# Interface mutations in an antibody Fv against a methyltransferase domain-containing protein

The target was a methyltransferase domain-containing protein from Actinomycetota: MAETEGTRTFAVAGTTYDSFMGRYSVPLAALFADAAGVTTGRQAVDVGCGPGALTTVLVERLGADAVLACDPSPSFVQECSARLPGVAVREGRAEELPFADDVADLALAQLVLHFVSDAHRAAQEMARVVRPGGTVAACVWDFANGM

The starting Fv, numbered sequentially along its heavy (H:) and light (L:) chains, was: VH: QVQLQESGAELVRPGASVKLSCKASGYSFTRSTINWVKQRPGQGLEWIGNIVVIIDETNYNQKFKDKATLTVDKSSNTAYIQLSSPTSEDSAVYYCTRFKSSTFYWGQGTTLTVSA VL: DIQLTQSPALMSASPGEKVTMTCSASSSVVYIYWYQQKPRSSPKPWIYLTSKLASGVPARFSGSGSGTSYSLTISSMEAEDAATYYCQQYFLDILTFGGGTKLELK

Predicted starting complex, target first:
């Protein structure tokens, strides 16, 4: 369910771990992008990009020039950047995003918020980098059902 | 699809400033990051620099920072390179290139000749 | 500041010969891109992400490597393969090119 704060929309989606067991990560990225409203003409931040699974889907839909990405791991930053030239990839934590205010229309965190020390701060940062009228979305594991 | 449209060949006198353009089109988003690459006759490829438009960052190869000035007109999705005080060493083909899908797409190149 | 060194700078091969050229990085990289360039033409994408062939590239080409050592291989040389090949890497908005390997038909 999506919530709007001021001119920004917040959405949180849970996935059942069992329903994605044999096909999670890459297929999940496409479903998450659909749910978050990733449509042509928008600019997006991929928070916690890893090696670039969601980043790749965003590039396919929006073009590399419309995509920003960050991850706290220098090795994931190197891999994502090298895999997807044209994407602005930077080292950074979700609690302190390395991007300016209002830089994008969407901020997405796929399966990342379980690993941040302060999920509330991360959500604040995602809202900060998103323009008024934009969307902040997260996809989290439902560990209660299978793992 | 044709994605990069470069300005035409130039013949200039030494010292006369010159500005080359590269327009990105046919892309789903109009704010493209364009890289500039120089190739002298019979020589290899040298990256000059780019502007990363979405975050407003300009990157230069140190070799070219006193020779080249990169600018962008965001409204027309056009990148420019201006060469200060050209000499015969600046005679080259200048390419623009950008990442699309999984590889870099290249323009046809603009030949700059600096005459004596 | 990664440097790419291509070897050899110049080589010749007869039709049917196996051709291998290398690209060495001064520090570890993740992916190498390769370009083919013929005289009076812009570079053409040839191999991306180290080992994937660009559209229209013949199956006799392959790319491999990891870390600091990468290669482009032609399993059986054909006349149209005579060209200059450049390797390239990309990291944090910086492009780096190798010096090129010129492959001539013997």

All structures were modelled, so every effect on binding is a prediction rather than a measurement.

## The heavy-chain loops and target Pro85

The first mutant carried H:Y27F/H:F99M. H:Tyr27 had no persistent target contact, whereas H:Phe99 in CDR-H3 lay against target Pro85 and Gly86. Predicted binding strength was far lower than for the starting design, which remained the reference. The mutant could not be placed reliably, perhaps because flexible methionine substituted poorly for a flat ring against proline, although neither mutation was tested alone.

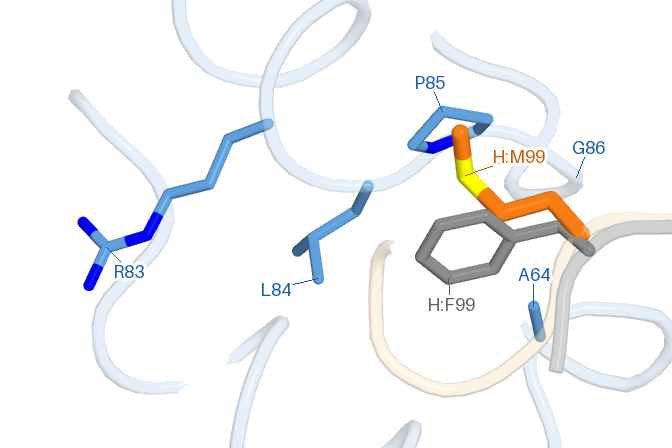
H:F99M is overlaid on the reference pose near target Pro85 and Gly86, with the old side chain gray, the new one orange and target residues blue. In every panel, a dashed line is a polar contact in that particular model; the text counts only contacts that most of the models share.

In H:K100Y/L:Y90L, the original lysine lacked a stable partner, while L:Tyr90 touched target Pro85 and hydrogen-bonded to the Gly86 backbone. Modelled affinity improved, and this mutant became the reference. H:Tyr100 met target Asp65, L:Leu90 retained Pro85 without the hydrogen bond, and H:Ile55 reached target Phe99. The added packing may have outweighed the lost bond, but the credit could not be divided.

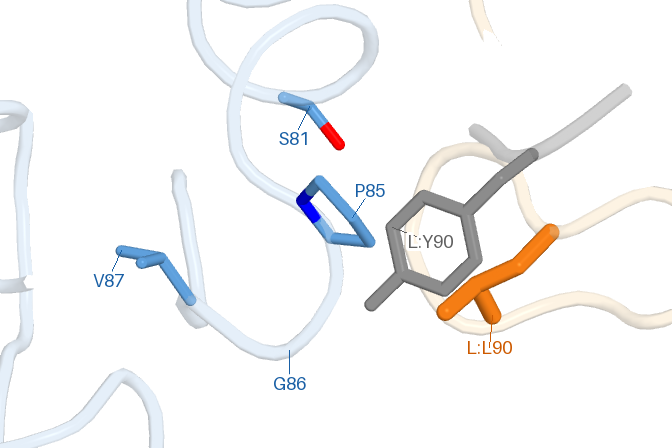
L:Y90L is shown beside target Pro85 and Gly86.

H:V53I/H:S102N altered residues in CDR-H2 and CDR-H3, neither in steady contact with the target. The prediction was that binding went up, and both mutations were carried forward. Neither new residue engaged the target, although H:Tyr27 now rested against target Asp65. An indirect effect on loop shape was possible, but the contacts offered no clear explanation.

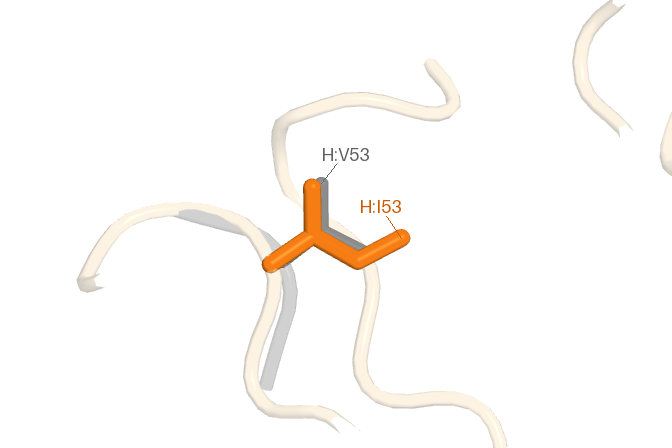
H:V53I is shown with no target residue near enough to draw.

## The light-chain aromatics and CDR-H2

L:Y33N/L:F91D replaced a tyrosine that grazed target Pro85 and a phenylalanine lying on Gln78 and Ala82 of a target helix. Computed binding strength fell far below that of the reference. No dependable pose emerged, plausibly because two small polar side chains could not replace the aromatic packing surface.

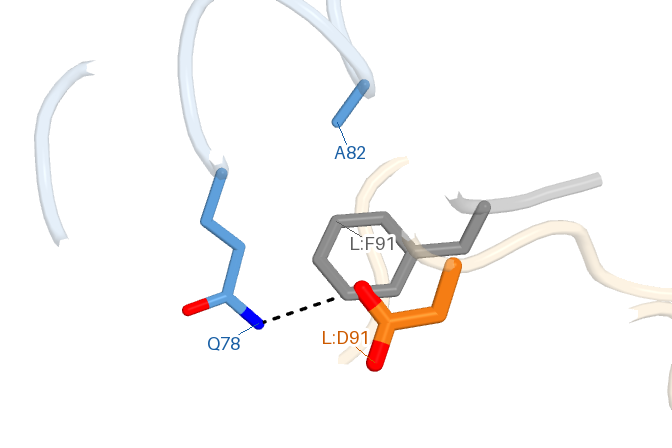
L:F91D is shown with target Gln78 and Ala82.

H:E57L/L:Y33I exchanged the glutamate salt-bridged to target Arg90, together with the same tyrosine at the edge of target Pro85. Predicted affinity was severely compromised. The binding mode became uncertain; loss of the charge pair was a likely cause, though L:Tyr33 may have mattered more than its faint contact suggested.

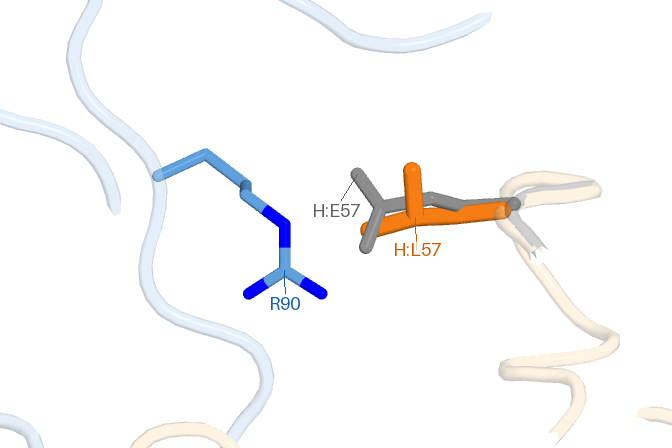
H:E57L is overlaid on the reference pose beside target Arg90.

H:I55V/L:Y31L changed an isoleucine touching target Arg90 and Phe99 and a tyrosine resting on target Pro85. In the model, binding was sharply down. Both replacements kept those partners and H:Glu57 added packing against target Arg90, while H:Tyr27 lost target Asp65. Smaller side chains may have fitted less closely, but the contacts did not explain so large a decline.

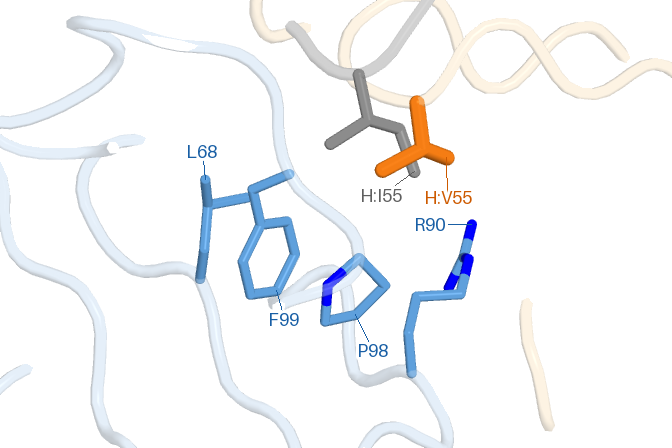
H:I55V is shown near target Arg90 and Phe99.

## CDR-L3 and its surroundings

L:Y31W/L:L90R substituted two residues that both lay against target Pro85. Binding was expected to be much weaker than for the reference. No trustworthy complex was obtained, suggesting that the larger ring, the added charge or both were poorly accommodated around the proline.

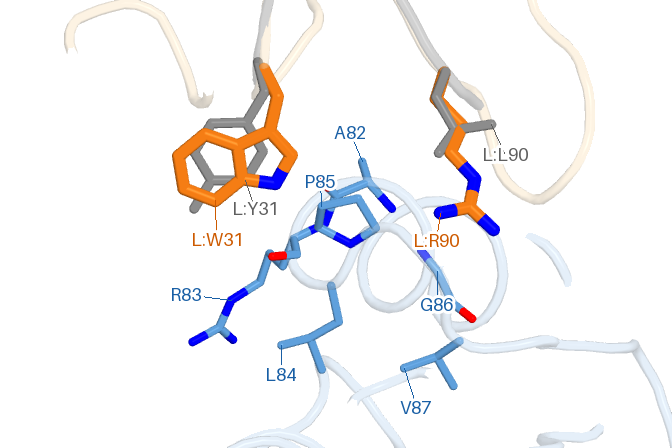
L:Y31W/L:L90R is overlaid on the reference pose near target Ala82, Arg83 and Pro85.

L:L90D changed only the leucine on target Pro85. Computed affinity was greatly reduced, and the model gave no reliable placement. Since tyrosine and leucine had both packed here, the position probably required nonpolar surface, as a proline ring cannot compensate a charged group for the water it sheds.

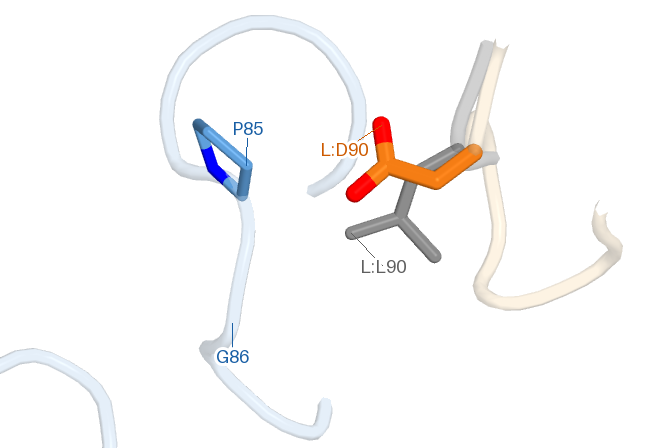
L:L90D is overlaid on the reference pose beside target Pro85 and Gly86.

L:D93W replaced the binder's other salt-bridge partner for target Arg90. The calculation put binding steeply down, with no convincing pose. Tryptophan removed the complementary charge and added considerable bulk, either of which could have been responsible.

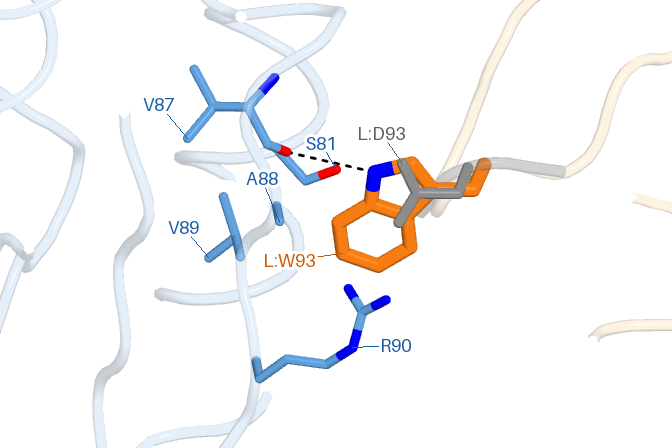
L:D93W is shown with target Ala88, Val89 and Arg90.

## Contacts around target Asp65 and Arg90

H:Y100F removed the hydroxyl from the tyrosine lying against target Asp65. Predicted binding strength was about level with the reference, which was retained. Phenylalanine preserved the contact, although H:Tyr27 lost its own with that aspartate. The ring thus appeared more important than the hydroxyl.

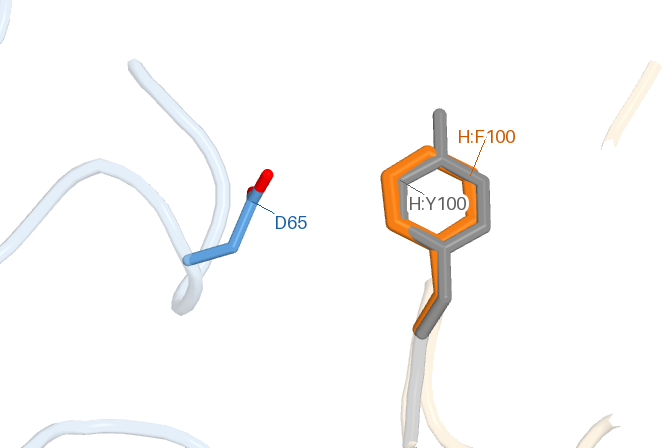
H:Y100F is shown beside target Asp65.

H:I55P/H:Y100H altered the isoleucine on target Arg90 and Phe99 and the tyrosine on target Asp65. Modelled affinity was heavily compromised. Proline kept both partners and histidine hydrogen-bonded to Asp65, but the pose moved and H:Tyr27 disengaged. Proline may have distorted CDR-H2, although a cost from the more polar histidine could not be excluded.

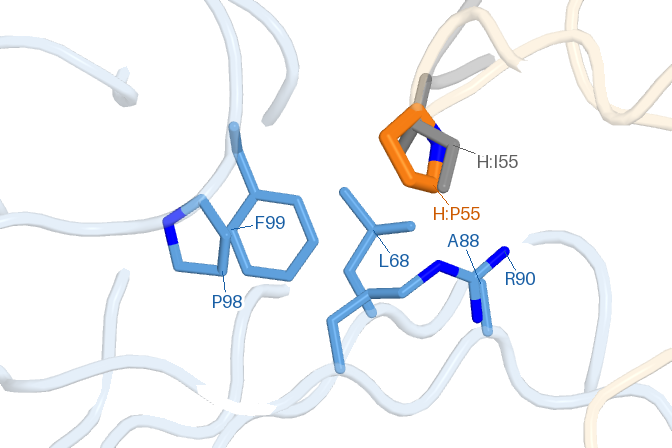
H:I55P is shown near target Leu68, Arg90 and Phe99.

H:I54V/L:D93R shortened an isoleucine touching target Leu68 and reversed a charge paired with target Arg90. The prediction was that binding went down. Valine retained Leu68, while L:Arg93 lay on target Ala88 and hydrogen-bonded to the Val89 backbone; L:Leu92 shifted its packing from target Ser81 to Gln78. These contacts may have partly offset the missing salt bridge, consistent with a milder loss than tryptophan had produced.

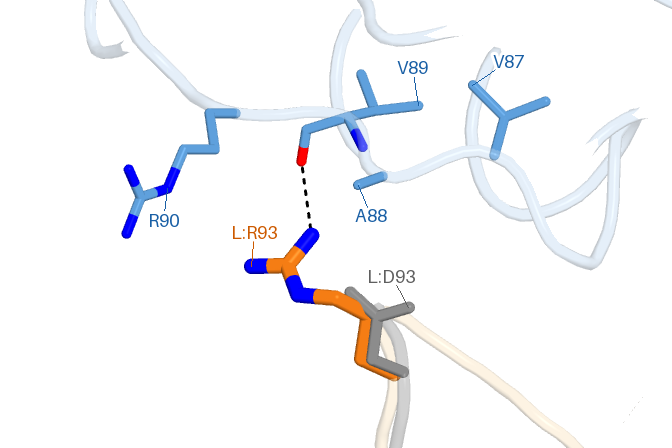
L:D93R is shown with target Ala88, Val89 and Arg90.

H:E57Q/L:Y31D neutralized the glutamate paired with target Arg90 and put an acid in place of the tyrosine on target Pro85. Computed binding strength was far below that of the reference, and the pose was unresolved. Glutamine cannot form a salt bridge and aspartate offers little nonpolar surface, so either mutation could have contributed.

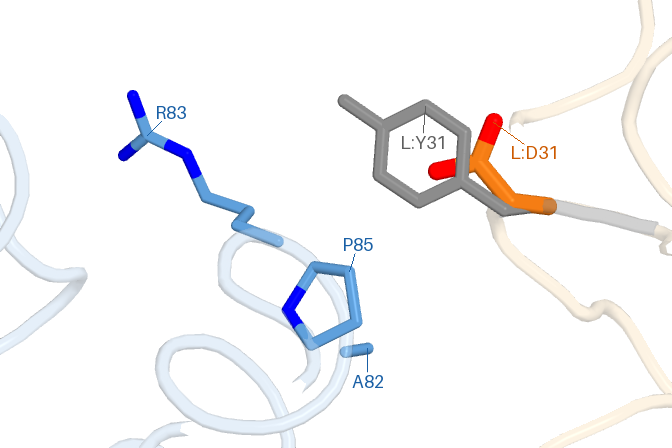
L:Y31D is overlaid on the reference pose near target Ala82, Arg83 and Pro85.

H:R31G removed a CDR-H1 side chain that touched target Gln43, Asp65 and Ala66 and formed a salt bridge with Asp65. Predicted affinity was reduced. Glycine only brushed that aspartate, and H:Tyr27 lost contact with it. The arginine's reach and charge had probably both been useful, and glycine may also have loosened the loop.

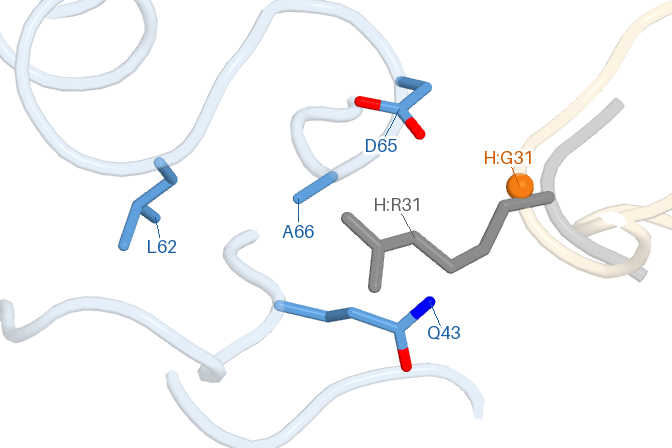
H:R31G is shown with target Gln43, Asp65 and Ala66.

## The target helix around Ser81

H:Y100S/L:L92T replaced the tyrosine on target Asp65 and a leucine that met target Ser81 through packing and a backbone hydrogen bond. In the model, binding was down. H:Ser100 made no lasting contact and L:Thr92 kept only the hydrogen bond. Lost packing apparently outweighed a new salt bridge between H:Arg98 and target Asp65.

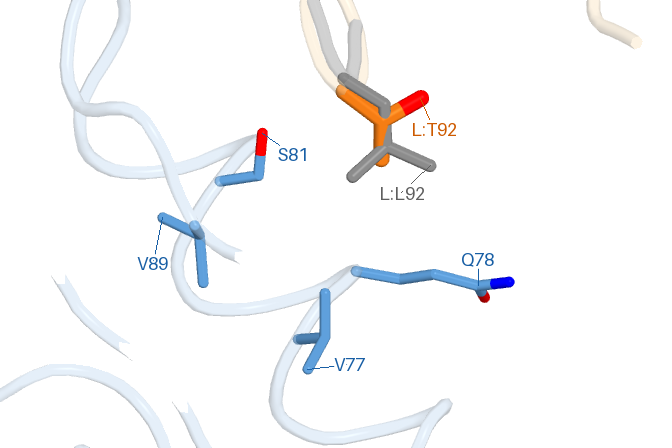
L:L92T is shown near target Val77, Gln78 and Ser81.

L:F91L exchanged the ring on target Gln78 and Ala82 for a branched aliphatic side chain. Predicted binding strength was higher than for the reference, and the mutation was kept. Leucine held both contacts and added target Ser81. It probably fitted the helix more closely while preserving the nonpolar character that aspartate had lacked.

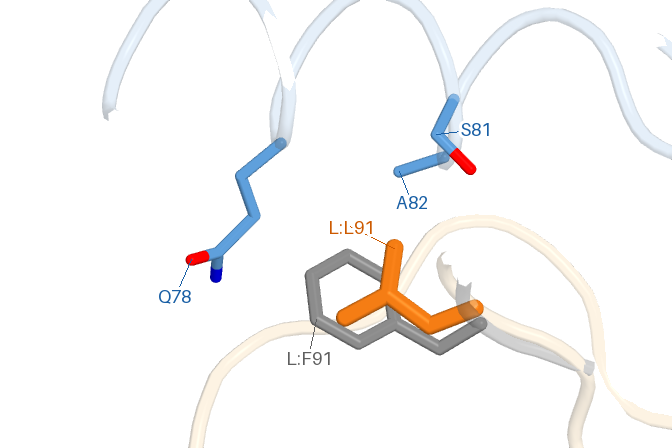
L:F91L is shown against target Gln78, Ser81 and Ala82.

## The interface as a whole

The best design carried H:V53I/H:K100Y/H:S102N/L:Y90L/L:F91L and was predicted to bind far better than the starting Fv, through a confidently modelled interface. Its sequence was: VH: QVQLQESGAELVRPGASVKLSCKASGYSFTRSTINWVKQRPGQGLEWIGNIVIIIDETNYNQKFKDKATLTVDKSSNTAYIQLSSPTSEDSAVYYCTRFYSNTFYWGQGTTLTVSA VL: DIQLTQSPALMSASPGEKVTMTCSASSSVVYIYWYQQKPRSSPKPWIYLTSKLASGVPARFSGSGSGTSYSLTISSMEAEDAATYYCQQLLLDILTFGGGTKLELK

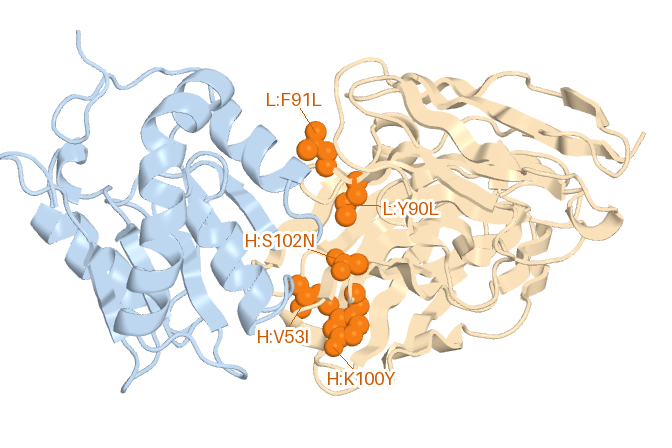
The final complex is shown with the target pale blue, the binder pale orange and side chains differing from the start as orange spheres.

The predictions favored aromatic or aliphatic side chains around target Pro85, supplied by H:Phe99, L:Tyr31 and L:Leu90, with L:Leu91 and L:Leu92 along the adjacent helix. Target Arg90 was best matched by two acids, H:Glu57 and L:Asp93, while H:Ile54 and H:Ile55 covered target Leu68, Val103 and Phe99. Around target Asp65, the models preferred the long, basic H:Arg31 and either tyrosine or phenylalanine at H:100.

They disfavored designs that placed charge against target Pro85 or at L:91, removed either acid facing target Arg90, replaced H:Ile54 or H:Ile55 with smaller residues, or cut back H:Arg31 or H:Tyr100. Because many mutations were paired, these preferences were best supported at H:31, H:100, L:90, L:91 and L:93, where single mutations were examined.